# Substitutions in a minibinder against a GreA/GreB C-terminal domain protein

The target was a transcription elongation factor GreA/GreB C-terminal domain-containing protein from Rhizobiaceae.

Target sequence: MTTPLLCYLTTNDHAILREILDQDPRDKAYSRLLRRKLSQAEIYSPRNVPGDVVTINSRVTFCVDAGAPRTANVVRNESLDFPIYTVSVRSLMGLGLLGMRTGGTIVVETERGGSQKLNVIRLDSQAPAPHQRDDRRCETSVSWTRARVHQ

Starting binder sequence: SREKKRILRLYLKYLEKMIAGKKSPDKIFEEFKRELRGYKSESLKRRAESKFKALRDQAKEIPFAEFKKQGREVAKQTERLIAQ

In silico complex, binder last:
């Protein structure tokens, strides 16, 4: 036992992982990690997920083992049309990053039977959750009760 | 498709400009968008613009040396798609 799995999933990301599980992935290391995350994750609405959690469509800066920091978008499916730097949640690395918080570390198996350590340095962006404004005082007050503000 | 390959060549051209580091990423993205308007497929243009915007954002968010390294990898992927 190295460390407990701490995993935080939005309801949307949980549903995507369930959908992948229902497709019966063939890679045994991948399936093992997938089942572990689905069984142990704390689930949040997108509105309530902590702002430092890696979600699908987040941009995250992370290290692999002792390597230099790199940045990638965590995505459901890799694009086959116009390349960017991504890590898909259909890969062991992408699945490993999904649901981590900044400062978190996870060891994931590789397809060759070894392992690699992923360390989340920072979340460069997270998909915004819908919510009422709290600091952006826009306002045209009609029959609704408040405003959202940024800046 | 032939138009997709032409757009991929445009994409690669502007990615290489961004890697060269002689203009701001924002200016390069605006120039890319301006040239992209001359193509026909709205679907391909929309996807190309969205993906290039992500590269522009990345260029602003990480150290330039790391962006160049990642950008060269993306450029090689783009070249492979053009060659297919």

All structures were computed, so every effect on binding is a prediction rather than a measurement.

## Around the target's Asp81 and Phe82

The first candidate introduced K4E, I7V and R47K into the starting binder, and the modelled interface deteriorated. Binder Lys4 had touched target Asp81 and hydrogen bonded to the Leu80 backbone, whereas glutamate, possibly repelled by Asp81, made no stable contact. Val7 and Lys47 still met target Phe82, but Lys47 lacked the arginine's salt bridge to Asp81. The starting binder remained the template, the best design so far against which each candidate was compared.

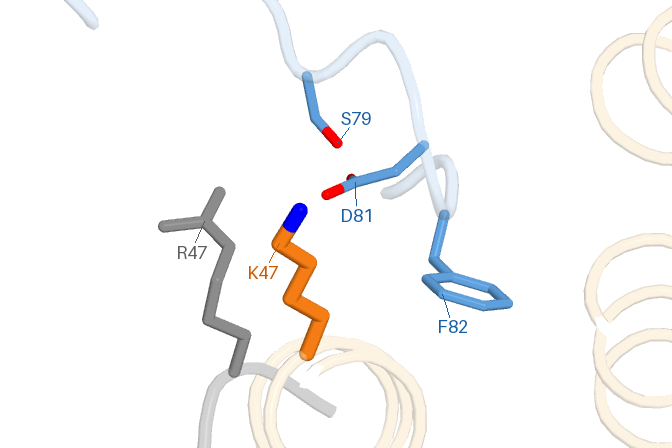
R47K beside target Ser79, Asp81 and Phe82, with the old side chain gray, the new one orange and target residues blue. Throughout, dashed lines are the polar contacts of just the one model drawn; only those that persist from model to model count as bonds in the text.

With Y11W, K51R and Q77N, the binder was far less likely to bind, by the model. The original side chains had gathered around target Phe82 and Pro83, with Tyr11 also hydrogen bonding to the Pro83 backbone. The candidate had no reliable placement on the target, so its contacts could not explain the loss, and it was discarded.

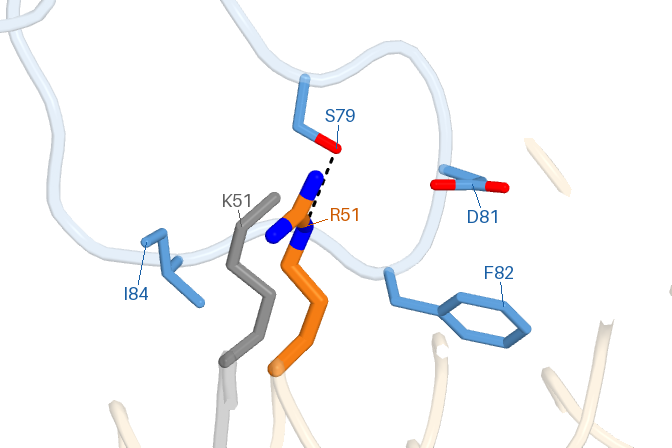
K51R with target Ser79, Asp81, Phe82 and Ile84.

## The target's strands and neighbouring loop

Q70K alone was predicted to diminish binding and was not retained. In helix 4, lysine preserved the packing on target Tyr85 but lost the glutamine's hydrogen bond to the Thr71 backbone. Binder Lys4 also lost its bond to target Leu80. A neutral amide, able to both donate and accept hydrogen bonds, may suit this site better than a positive charge.

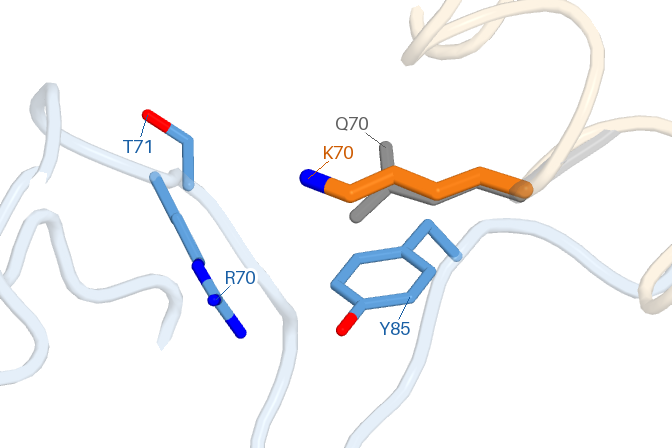
Q70K with target Arg70, Thr71 and Tyr85, the old binder overlaid on the new pose.

E61S improved the modelled interface and entered the template. Glu61, in helix 3, had formed a salt bridge with target Arg59, whereas Ser61 used its backbone to hydrogen bond to target Arg122. The smaller residue may have let the helix end settle against the strands, outweighing the lost charge pair.

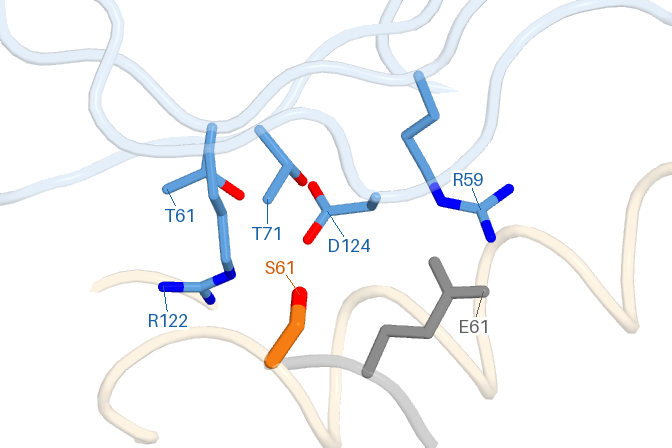
E61S with target Arg59, Thr61, Thr71, Arg122 and Asp124.

Combining L8I, L55R and V74L made binding less likely, by the model, and the set was dropped. The binder shifted, with Ile8 in helix 1 touching target residues Leu80 through Pro83 and Leu74 keeping the valine's partners. Arg55, however, gave up the leucine's nonpolar packing on target Ile84. Binder Tyr11 also left Phe82, and Lys51 lost its bonds to target Ser79 and Asp81, so new contacts came at the expense of established ones.

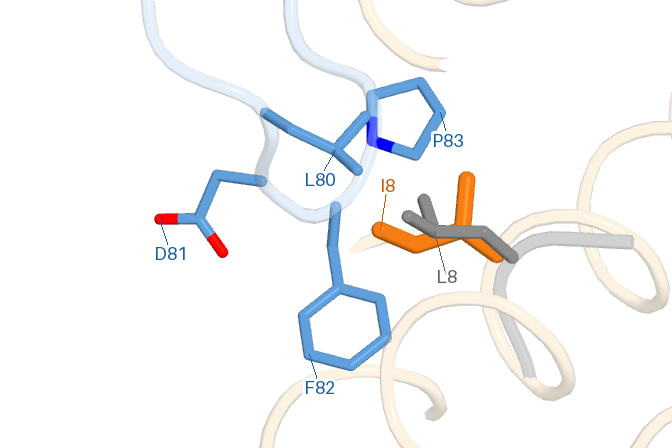
L8I with target Leu80, Asp81, Phe82 and Pro83, the old binder overlaid on the new pose.

After K4R, I62E and F64R, the modelled interface deteriorated, and the template stood. Arg4 only grazed target Asp81, and position 64 made no lasting contact in either form. In the binder's loop, Glu62 exchanged packing on target Arg70 for a hydrogen bond to the Thr71 backbone. Binder Glu66 gained a salt bridge to Arg70, but the loss of Ser61's bond to target Arg122 may have mattered more.

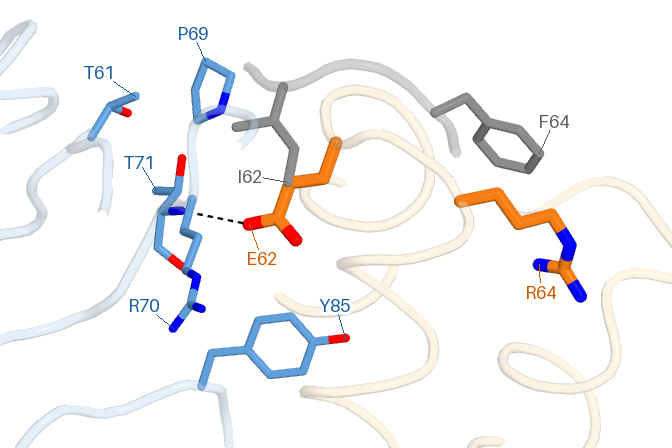
I62E and F64R with target Thr61, Pro69, Arg70, Thr71 and Tyr85.

K51R, A54E and Q77R together were predicted to boost binding, and all three were carried forward. Arg51 traded the lysine's bonds to target Ser79 and Asp81 for one to the Phe82 backbone. Glu54 kept the alanine's contact with target Ile84 while adding a salt bridge to Arg59 and a hydrogen bond to Asn73. Arg77 stayed on target Pro83 and reached Glu78 and the Ser79 backbone. Longer charged side chains thus appeared to add polar partners without sacrificing packing. K51R had also featured in the second candidate, which showed why a combined outcome could not be assigned to one substitution.

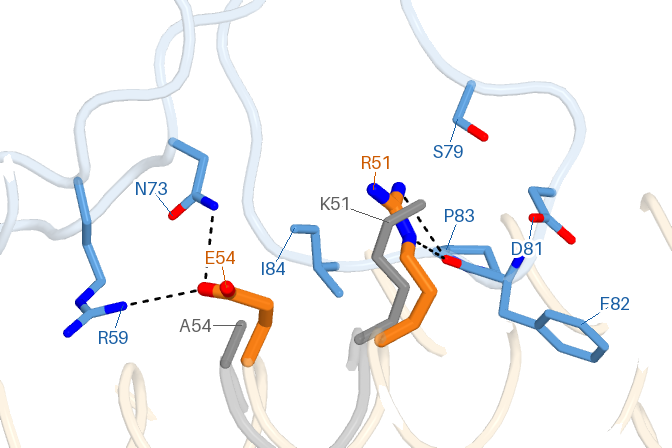
K51R and A54E with target Arg59, Asn73, Ser79, Asp81, Phe82, Pro83 and Ile84.

The model judged a candidate bearing E16L, Q58F and I62M more likely to bind, and it became the template. Phe58 gave up the glutamine's hydrogen bonds but lay across target Arg59, Thr71, Ala72, Ile84 and Tyr85, while Met62 extended to Tyr85. An aromatic ring and a flexible nonpolar chain plausibly filled the space between strand and loop. Binder Ser61 now also bonded to target Thr71, and Gln70 switched its hydrogen bond to target Arg70. Position 16 had no persistent target contact.

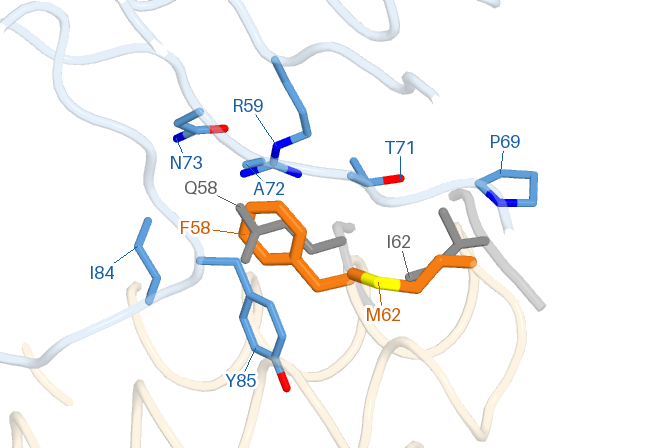
Q58F and I62M with target Arg59, Pro69, Thr71, Ala72, Asn73, Ile84 and Tyr85.

## Helix 4 and its flanking contacts

S61T, F67L and Q70L were predicted to diminish binding sharply and were rejected. Thr61 kept none of the serine's bonds to target Thr71 and Arg122, perhaps because its extra methyl group fitted poorly. Leu67 lost the phenylalanine's hold on target Tyr85, and Leu70 could not hydrogen bond to Arg70. The salt bridge between binder Glu54 and target Arg59 also disappeared.

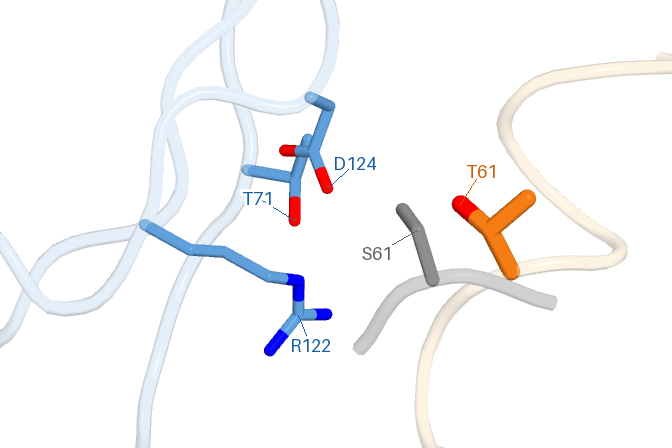
S61T with target Thr71, Arg122 and Asp124.

The modelled interface deteriorated greatly with L8M, E66L and Q70M, none of which was adopted here. Met8 stayed on target Phe82, but Leu66 scarcely reached Arg70, and Met70 packed against that arginine without the former hydrogen bond. Binder Ser61 also lost its bonds to target Thr71. Nonpolar side chains were probably poor partners for the charged Arg70.

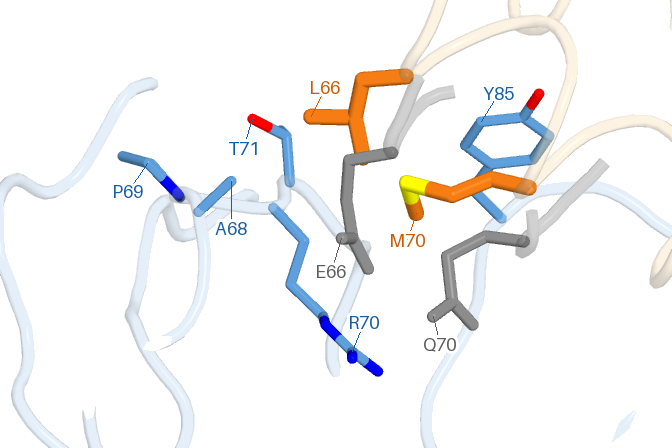
Q70M and E66L with target Ala68, Pro69, Arg70, Thr71 and Tyr85.

A candidate with L44W, F67M and R77K was much less likely to bind, by the model, leaving the template unchanged. Trp44 met target Phe82 just as leucine had, while Met67 only brushed Tyr85. Lys77 retained the salt bridge to target Glu78 but not the arginine's hydrogen bonds to Thr86 and the Ile84 backbone. Keeping the positive charge was not enough in this combination.

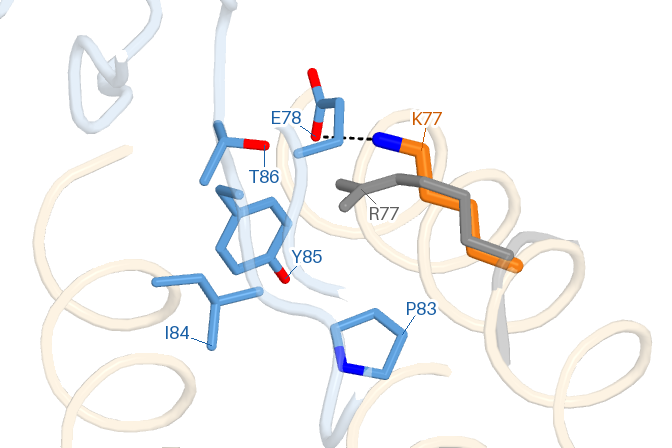
R77K with target Glu78, Pro83, Ile84, Tyr85 and Thr86.

L8M, M18L and R72E improved the modelled interface and were incorporated into the template. Met8 lay on target Phe82 as leucine had, and positions 18 and 72 made no sustained target contact. Binder Tyr11 gained a hydrogen bond to the Phe82 backbone. Arg77 bonded to the target's Ser79 backbone in place of Ile84 and packed on Glu78 without a salt bridge. These mixed, indirect changes did not clearly explain the gain.

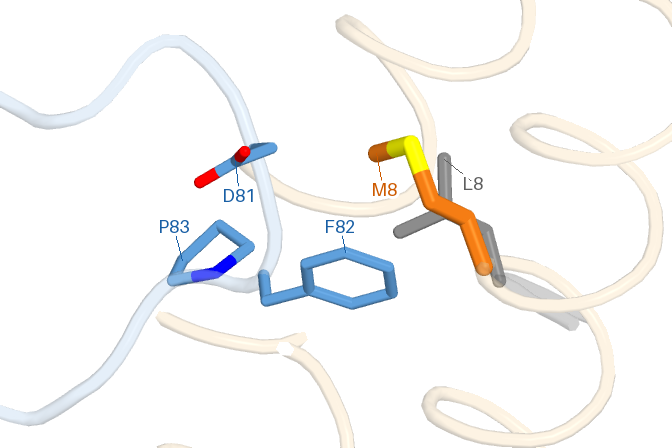
L8M with target Asp81, Phe82 and Pro83.

For L44K, E66D and F67L, the prediction was greatly diminished binding, and the set was abandoned. Position 44 was marginal to the interface before and after. The shorter Asp66 no longer rested on target Arg70, and Leu67 lost the packing and backbone hydrogen bond at Tyr85. Once again, removal of the ring at position 67 accompanied a large decline.

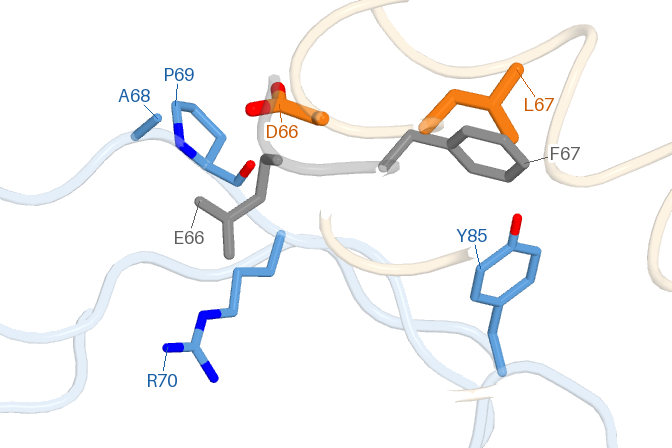
E66D and F67L with target Ala68, Pro69, Arg70 and Tyr85.

L15F, R47N and F67Y left the modelled interface about as favorable as before, so the template was kept. Tyr67 preserved both interactions with target Tyr85, consistent with a preference for an aromatic ring, and Phe15 added packing there. Asn47 lost the salt bridge to target Asp81 while binder Lys4 gained one, which may have compensated.

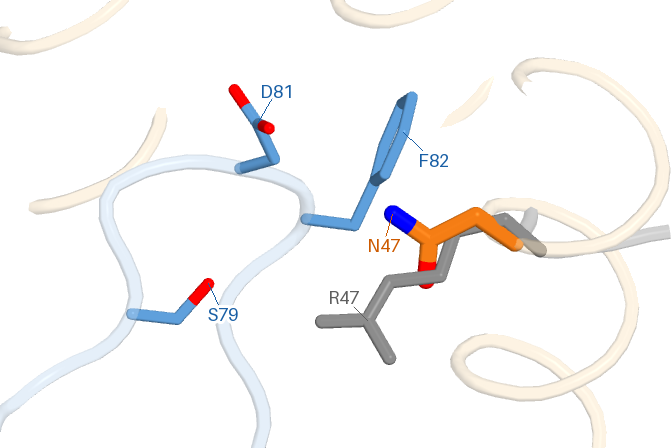
R47N with target Ser79, Asp81 and Phe82.

## Around the target's Pro83

Restoring glutamine through R77Q was predicted to diminish binding substantially, and arginine was retained. Gln77 still touched target Pro83 but reached neither Glu78 nor the Ser79 backbone. Farther away, binder Ser61 lost its contacts with target Thr71. This single substitution suggested that the arginine's reach helped to seat the whole binder.

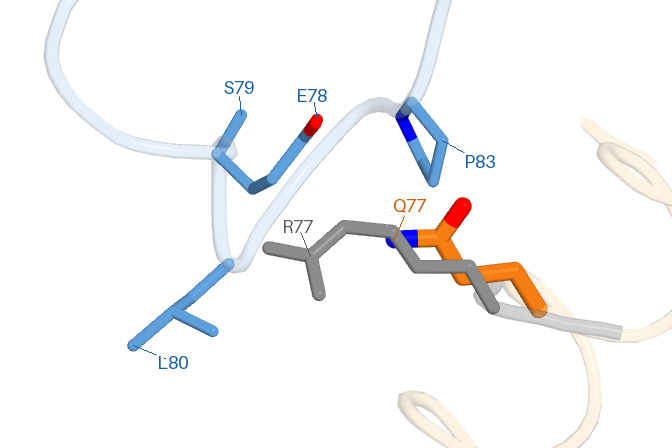
R77Q with target Glu78, Ser79, Leu80 and Pro83.

By the model, K4E, L44K and V74G made binding far less likely, and they were set aside. No dependable complex was obtained, so the cause remained uncertain. Val74 had covered target Pro83, Ile84 and Tyr85, and glycine would remove that packing and could loosen helix 4. Glu4 would also bring a negative charge near target Asp81.

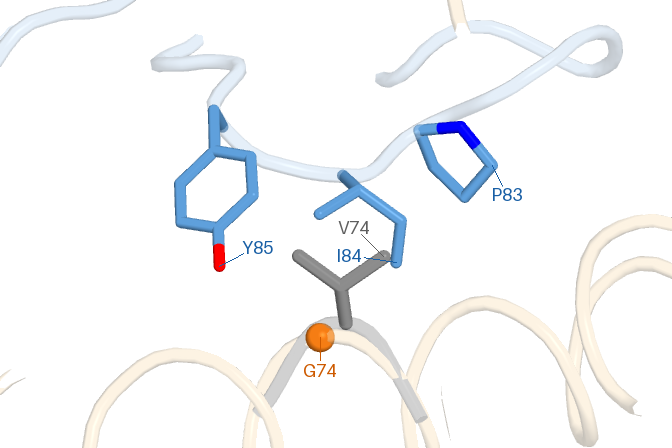
V74G with target Pro83, Ile84 and Tyr85.

With P63A, R77N and L81E, the modelled interface deteriorated, and the template was again preferred. Ala63 lost the proline's contact with target Pro69, and the short Asn77 held none of the arginine's partners. Binder Glu81 still touched target Leu80 but no longer Pro83. As with R77Q, Ser61 came away from target Thr71.

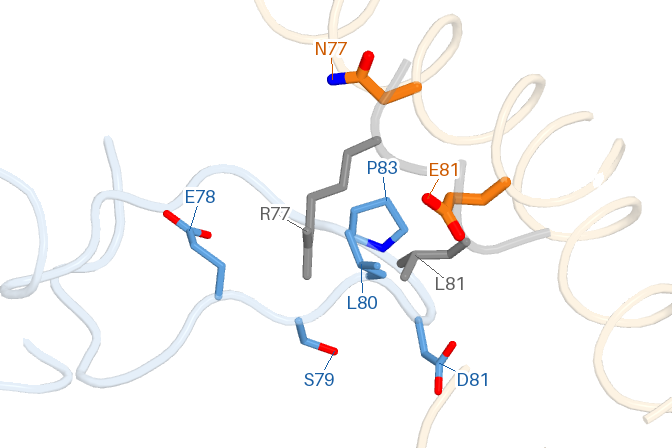
L81E and R77N with target Glu78, Ser79, Leu80, Asp81 and Pro83.

## The resulting interface

The best design was the template established by L8M, M18L and R72E, which also carried E16L, K51R, A54E, Q58F, E61S, I62M and Q77R. Its interface was modelled with confidence, and it was predicted to bind far better than the starting binder.

Final binder sequence: SREKKRIMRLYLKYLLKLIAGKKSPDKIFEEFKRELRGYKSESLKRRAESRFKELRDFAKSMPFAEFKKQGEEVAKRTERLIAQ

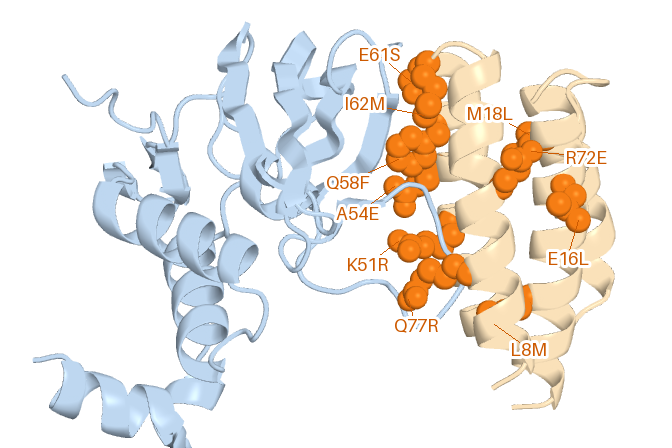
The whole final complex, with the target pale blue, the binder pale orange and side chains differing from the start shown as orange spheres.

The predictions favored nonpolar coverage of the target loop from Phe82 to Tyr85. Binder Ile7, Met8, Tyr11 and Ala48 surrounded Phe82, while Leu55, Phe58, Met62, Val74 and an aromatic residue at position 67 covered Ile84 and Tyr85 between them. Around this patch, they favored a small serine at 61 against the target's strands, glutamine at 70 beside target Arg70, and a long arginine at 77 reaching Glu78 and Ser79. Arg51 and Glu54 added bonds to the target's Phe82 backbone and Arg59, respectively. Only the preferences at 61, 70 and 77 were supported by single substitutions.

The predictions disfavored lysine at 70 and glutamine at 77. With less certainty, because the changes came in groups, they argued against nonaromatic residues at 67, nonpolar residues at 66 and 70, threonine at 61, glycine at 74, and an acidic residue at 4 near target Asp81.